# Mutating a minibinder against an Oligoflexus gamma-glutamylcyclotransferase

The target is gamma-glutamylcyclotransferase from Oligoflexus, possibly a single domain of it: MPHLAVYGTLRDPDIIRTVLGRDPSPWARGTTQLPHWSSYYVEGAVYPGLKREPTAQLQLQLYQNIPMDCWEKLLTYEGAEYKQVGIKFRGVTYTLFVPSQRTPLSPSKWSLESFQAEHKTGFMMGLSGETLVRGA

The starting binder, our first reference, is: MRFSDDYFILPFPAKDRAEADRIFEAAADAVEERDPSYMPFPHFKDGRLTVTFVRLDGSGSAKPEVELDQ

Co-folded model of the target and the binder:
């Protein structure tokens, strides 16, 4: 069963549950950091893109042993636009989904807290009615 | 340097973490200037920095594996 690392909107428990179709908390395995990277709002969007910054740390939420039916829903959600990179941490390899194309970033730093405060309600409404391209 | 590859790896000697970080940023800047489609991942162990550059906008099927520092 595959392992997952996420840095963007899928760090929100309600969003990842909606995408997987099940509560993923039994598979949660804490966090780690990806050094040299920050997240910023994609220009004109509410989800993040990645920017290299020398002293930054990007928080990754980790999951292990995601059931294959949930994994297939995740692959459909991410689509072909994201490149999969294996990230080995403490002997376990997690899949990180990274955008396959450069996307212009706004100057505004993205945080889960700012997204949840300002954009989550509208984002969740869009999930029920329209598919949006999202950072993993 | 082969910018058509799905990924490539550059090794560097480095005496400590501070030097490894400085070399990483310089290497990342140099590659980005020539082809910004590559995302760099550092791994520093035993006086050696390895930087894996993964192509983000290629159609390649390779799934590179990189190790995070502990």
């Amino acid at each position: 069963m595959p392992h997952l690392a996420v840095y963007g909107t899928l760090r929100d428990p309600d969003i990842i549950r909606t995408v997987l179709g099940r509560d993923p908390s039994p598979w949660a395995r804490g966090t780690t950091q990806l050094p040299h990277w920050s997240s910023y709002y994609v220009e004109g969007a509410v989800y993040p893109g990645l920017k290299r910054e020398p002293t930054a740390q990007l928080q990754l939420q980790l999951y292990q042993n995601i059931p294959m039916d949930c994994w297939e829903k995740l692959l459909t959600y991410e689509g072909a636009e994201y490149k999969q990179v294996g990230i080995k941490f403490r002997g376990v390899t997690y899949t990180l989904f990274v955008p396959s194309q450069r996307t212009p970033l706004s100057p505004s730093k993205w945080s889960l807290e700012s997204f949840q405060a300002e954009h989550k309600t509208g984002f969740m409404m869009g999930l029920s009615g329209e598919t949006l391209v999202r950072g993993a | 340097m082969r910018f058509s590859d799905d990924y490539f790896i550059l090794p560097f000697p480095a005496k400590d973490r501070a030097e490894a970080d400085r070399i990483f940023e310089a290497a990342a800047d140099a590659v980005e200037e020539r082809d910004p489609s590559y995302m760099p991942f550092p791994h520093f162990k035993d006086g050696r920095l390895t930087v894996t550059f993964v192509r983000l906008d290629g159609s390649g099927s390779a799934k590179p594996e990189v190790e995070l520092d502990q």

Every structure and binding change here comes from a prediction model, and none is measured.

## Round 1: E to Q at position 32

The thing to know about E to Q at position 32 is that it is predicted to weaken the interaction with the target. In the binder's first helix, E32 forms a salt bridge with target R52. Glutamine has much the same shape and still hydrogen-bonds to R52, so the missing negative charge is the likely cost. The reference stays.

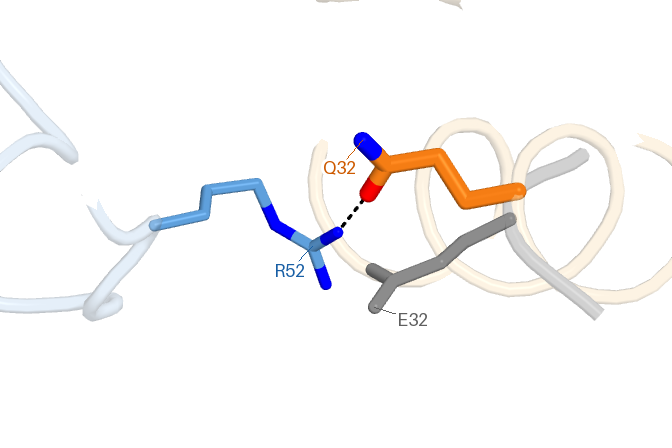
E to Q at position 32 beside target R52, with the old side chain gray, the new one orange and the target blue. Dashes in these pictures mark polar contacts in a single prediction; the text counts only contacts that most of the models share.

## Round 2: K to R at position 63

From what the model says, K to R at position 63 likely has little effect on binding. This loop lysine rests against target Q84 and hydrogen-bonds to target T95. Arginine, also long and positive, does both jobs, and the reference keeps its lysine.

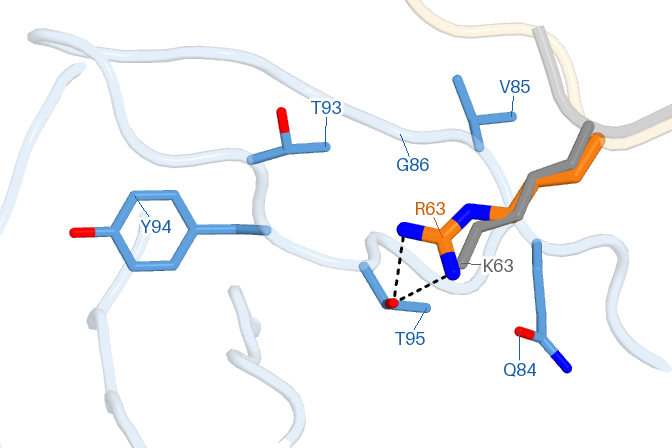
K to R at position 63, with target Q84, V85, G86 and T95 among the residues nearby.

## Round 3: F to A at position 24

Now, when it comes to F to A at position 24, predicted binding gets much worse. From the first helix, F24 lies against target H36 and R52, both of which offer flat surfaces that suit an aromatic ring. Alanine holds on to neither, and the binder's neighboring E25 loses its hydrogen bond to H36. Binder P40 and P42 pick up contacts with the patch, apparently too little to replace the ring. F24 stays.

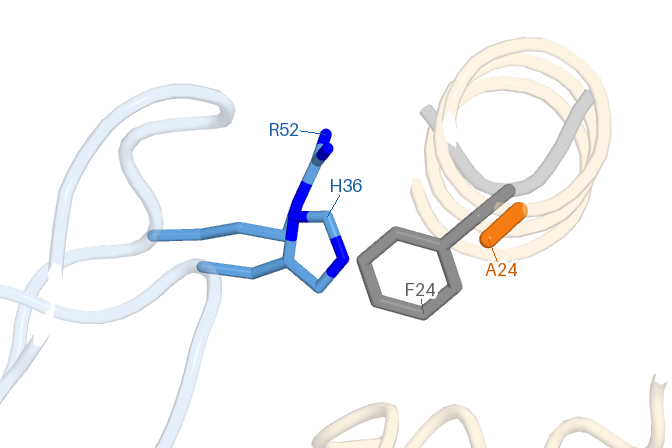
F to A at position 24, with target H36 and R52.

## Round 4: F to E at position 41

For predicted binding to the target, F to E at position 41 is highly detrimental. F41, on the binder's second strand, nestles against target L34, V85 and I87. With glutamate, the model cannot place the binder reliably, so the new contacts are unknown. Burying a charge among these greasy side chains is probably costly, and the mutation is dropped.

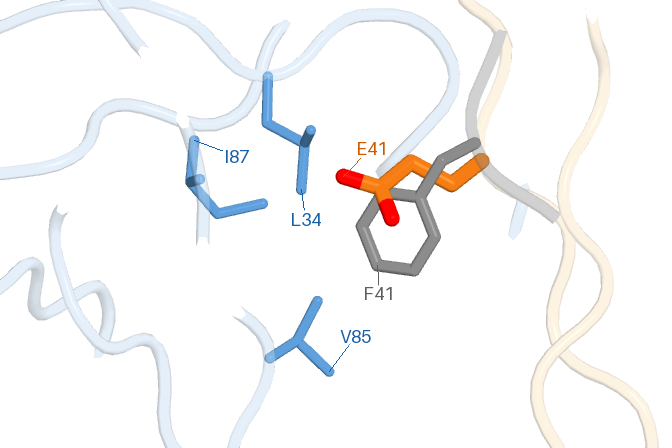
F to E at position 41, with the variant overlaid on the reference pose beside target L34, V85 and I87.

## Round 5: F to L at position 24

It seems from the prediction that the variant with F to L at position 24 binds far less strongly than the reference. Leucine still touches target H36 but misses R52, and binder D21 and E25 lose their contact and hydrogen bond with H36, respectively. Hydrophobicity alone looks insufficient without the ring's reach and flat shape. The reference is unchanged.

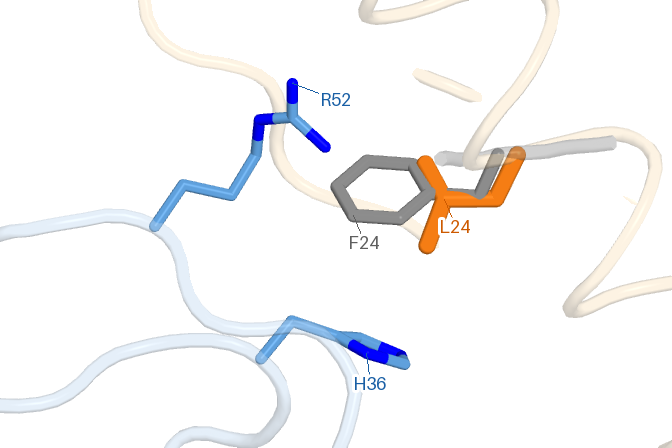
F to L at position 24, with target H36 and R52.

## Round 6: F to Y at position 24

The thing to know about F to Y at position 24 is that it weakens the modelled interaction, though less than alanine or leucine does. Tyrosine keeps the ring and the contact with target H36, yet loses R52 and disturbs binder D21 and E25 just as leucine does. Its added hydroxyl may keep the ring from settling into the same place. Phenylalanine remains.

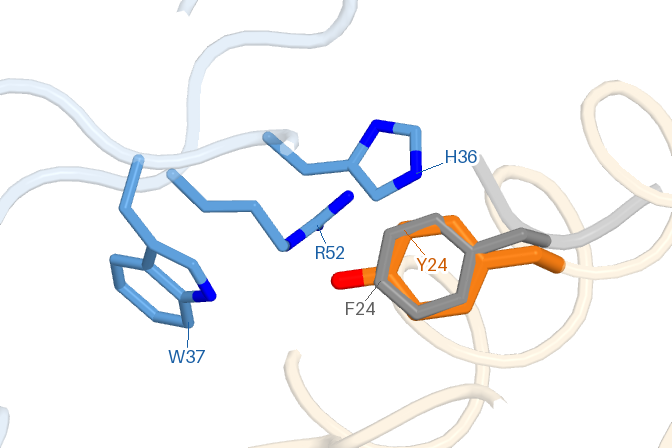
F to Y at position 24, with target H36, W37 and R52.

## Round 7: E to L at position 25

From what the model says, E to L at position 25 likely diminishes binding a great deal. This helix glutamate hydrogen-bonds to target H36, forms a salt bridge with R52 and leans on P54. Leucine keeps only the P54 contact, and binder F24 slips off R52 too. The carboxylate appears to matter both directly and by steadying its neighbor, and E25 stays.

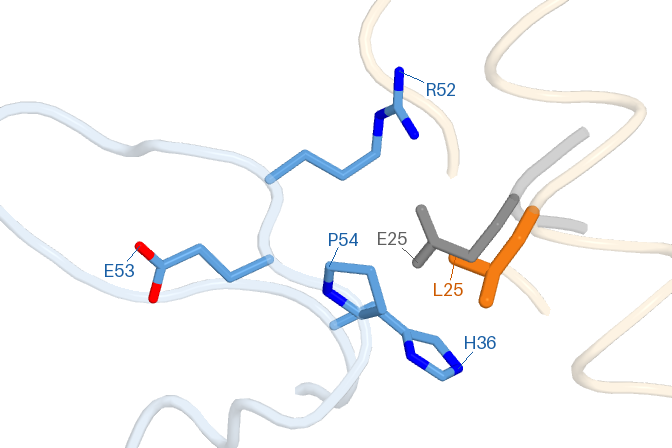
E to L at position 25, with target H36, R52, E53 and P54.

## Round 8: Q to D at position 70

Now, when it comes to Q to D at position 70, predicted binding gets better. The binder's last residue only grazes target R90 as glutamine, and only grazes F89 and R90 as aspartate. A negative charge near the arginine could help, but no salt bridge appears, so the contacts leave the gain unexplained. This variant becomes the reference.

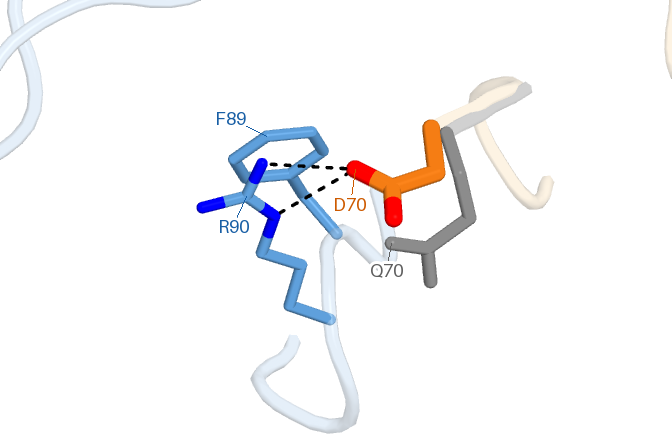
Q to D at position 70, with target F89 and R90.

## Round 9: V to Q at position 66

For predicted binding to the target, V to Q at position 66 is detrimental. V66 lies on the binder's fourth strand, pairing its backbone with target G86 and K88 while its side chain meets I87. Glutamine keeps the I87 and K88 contacts but loses the bond to G86, and some contacts with target H36 and W37 also go. Valine's branched shape favors strands and may hold this pairing in place, so it stays.

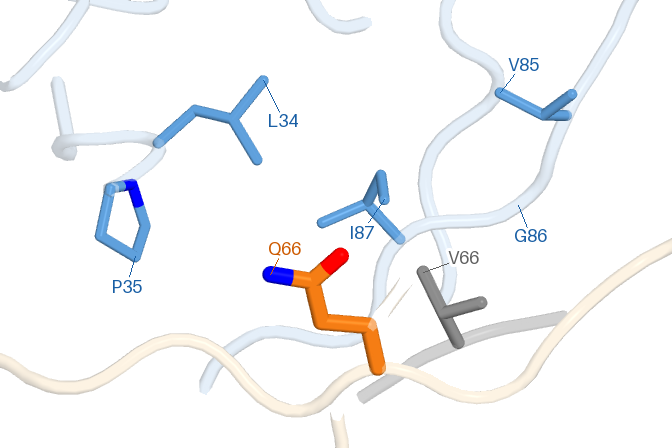
V to Q at position 66, with target L34, P35, V85, G86 and I87.

## Round 10: A to D at position 28

It seems that the variant with A to D at position 28 binds far less strongly than the reference in the model. The small helix residue A28 sits against target R52, and aspartate adds a salt bridge to it. However, binder D21 and E25 lose their hydrogen bonds to target H36. With binder E25, D29 and E32 already around R52, another acid may crowd the site and shift the helix. The mutation is discarded.

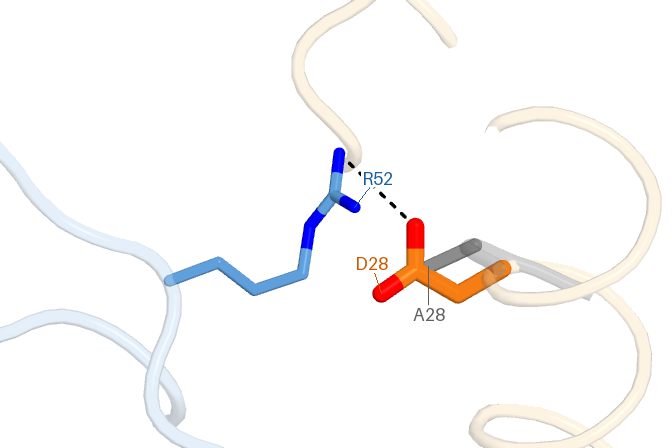
A to D at position 28, with target R52.

## Round 11: S to A at position 37

The thing to know about S to A at position 37 is that it leaves the predicted interaction essentially alone. Neither residue makes lasting contact with the target from this binder loop, so the hydroxyl has no evident role at the interface. The reference keeps serine.

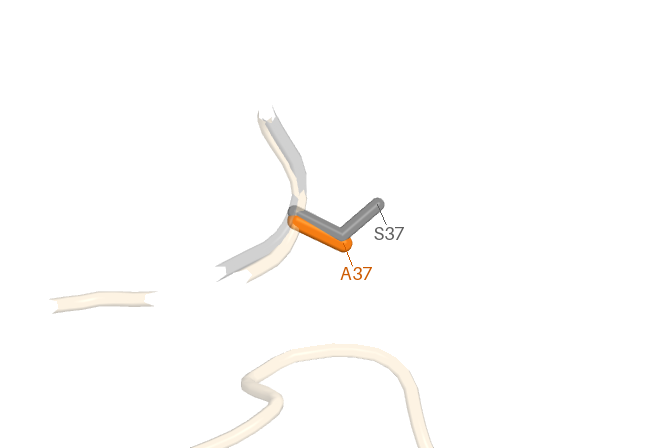
S to A at position 37, with no target residue close enough to draw.

## Round 12: F to K at position 24

From what the model says, F to K at position 24 likely diminishes binding sharply. Lysine touches target H36 and even hydrogen-bonds to it, but gives up R52, whose charge it shares. Binder D21 and E25 lose their own hydrogen bonds to H36. As with the earlier replacements, the fit that phenylalanine gives this patch seems to be lost, and F24 stays.

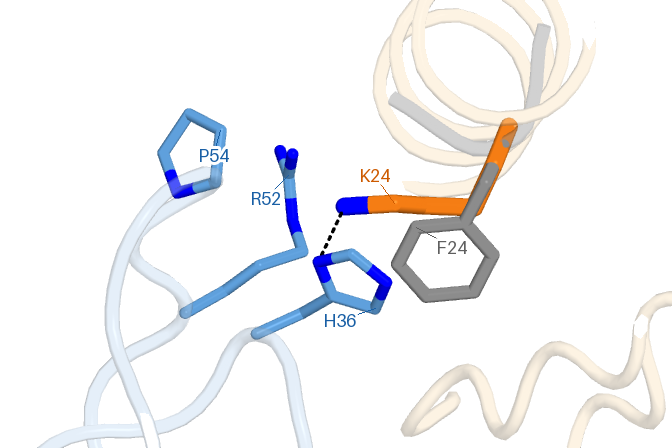
F to K at position 24, with target H36, R52 and P54.

## Round 13: K to R at position 63

Now, when it comes to K to R at position 63, this time alongside binder D70, predicted binding stays about where it was. Arginine preserves lysine's contacts with target Q84 and T95 and also reaches V85. The extra touch brings no clear benefit, so the reference stands.

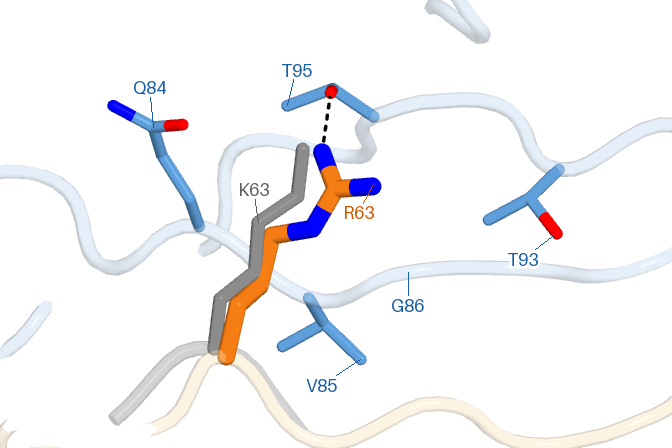
K to R at position 63, with target Q84, V85, G86, T93 and T95.

## Round 14: E to A at position 67

For predicted binding to the target, E to A at position 67 is neutral. On the fourth strand, E67 rests against target K88 without a salt bridge, and alanine merely brushes it. Either that contact is worth little, or new ones from binder Y38 and L56 offset its loss. The mutation is not carried forward.

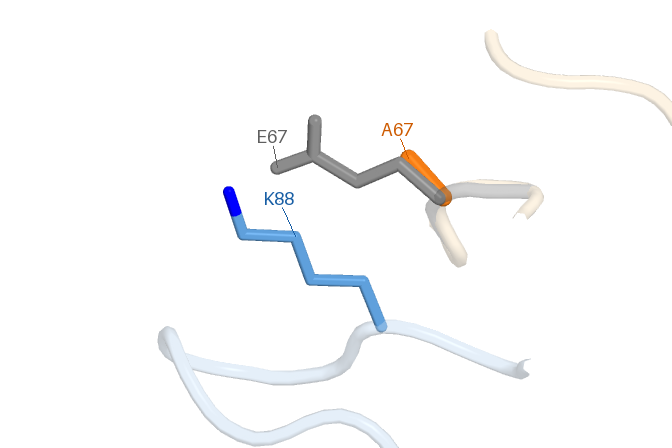
E to A at position 67, with target K88.

## Round 15: E to N at position 65

It seems that the variant with E to N at position 65 has about the same predicted affinity as the reference. E65, also on the fourth strand, touches and hydrogen-bonds to target T93, while the shorter asparagine makes no lasting contact. That bond appears dispensable, perhaps because water can substitute for it. The reference keeps glutamate.

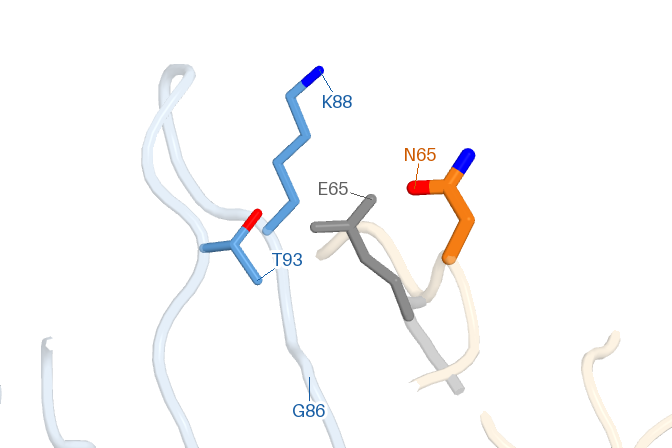
E to N at position 65, with target G86, K88 and T93.

## Round 16: D to E at position 6

The thing to know about D to E at position 6 is that it strengthens the predicted interaction. From a loop near the binder's N-terminus, aspartate has no consistent contact with the target. Glutamate forms a salt bridge with target K83, probably because its extra carbon brings the same charge within reach. This variant is the new reference.

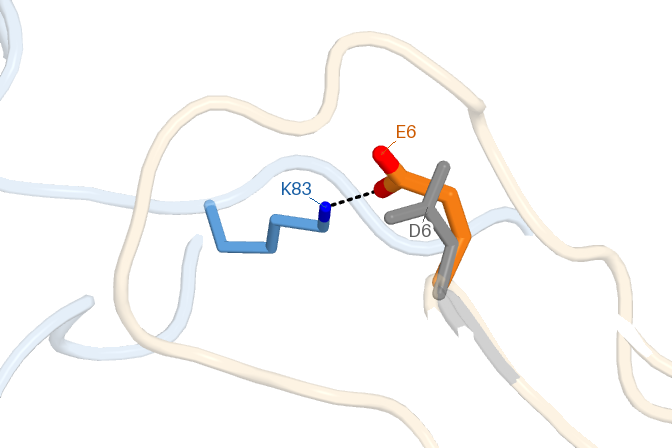
D to E at position 6, with target K83.

## Round 17: P to K at position 64

From what the model says, P to K at position 64 likely makes little difference to binding. Just before the fourth strand, P64 shares a backbone hydrogen bond with target G86, which lysine only skims. Binder K63 also loses its bond to target T95, while binder G60 gains a backbone bond with target Q84. The loop seems to trade one set of contacts for another, and proline stays.

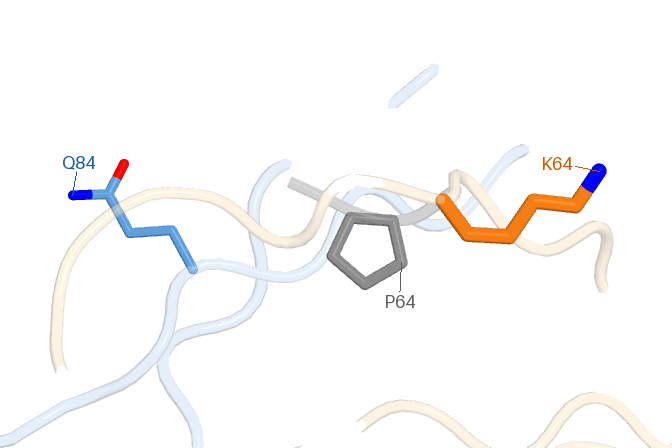
P to K at position 64, with target Q84.

## The final design

The best design carries Q to D at position 70 and D to E at position 6. It has a confidently modelled interface and is predicted to bind better than the start: MRFSDEYFILPFPAKDRAEADRIFEAAADAVEERDPSYMPFPHFKDGRLTVTFVRLDGSGSAKPEVELDD

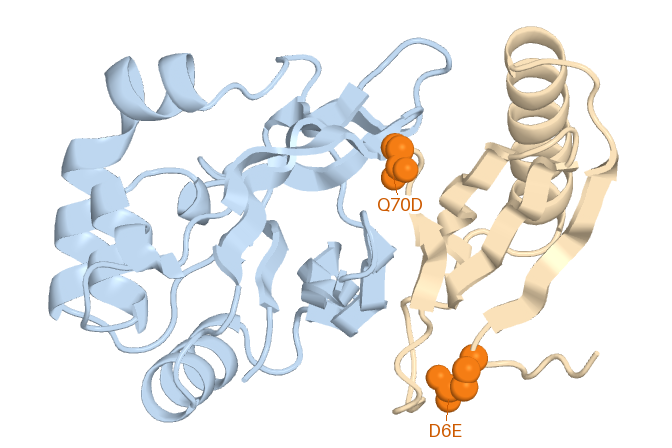
The whole final complex, with the target pale blue, the binder pale orange and the side chains that differ from the start as orange spheres.

## What this target wants

Against target H36 and R52, the predictions favor phenylalanine at binder position 24, a small alanine at 28, and glutamates at 25 and 32. Binder D21 and D29 also contact this patch but were never varied. Avoid removing the charge at 25 or 32, adding an acid at 28, or replacing F24, even with tyrosine.

Against the target's hydrophobic strand surface around L34, V85 and I87, the predictions favor nonpolar side chains: phenylalanine at binder position 41 and valine at 66, where the backbone also pairs with the target's. Avoid a charge at 41 or a long polar residue at 66.

At the edges, they favor a glutamate at binder position 6 that can reach target K83 and, for less clear reasons, aspartate at 70. Binder positions 37, 63, 64, 65 and 67 tolerate the substitutions tried. A new hydrogen bond or salt bridge looks worthwhile only if the existing fit around H36 and R52 survives it.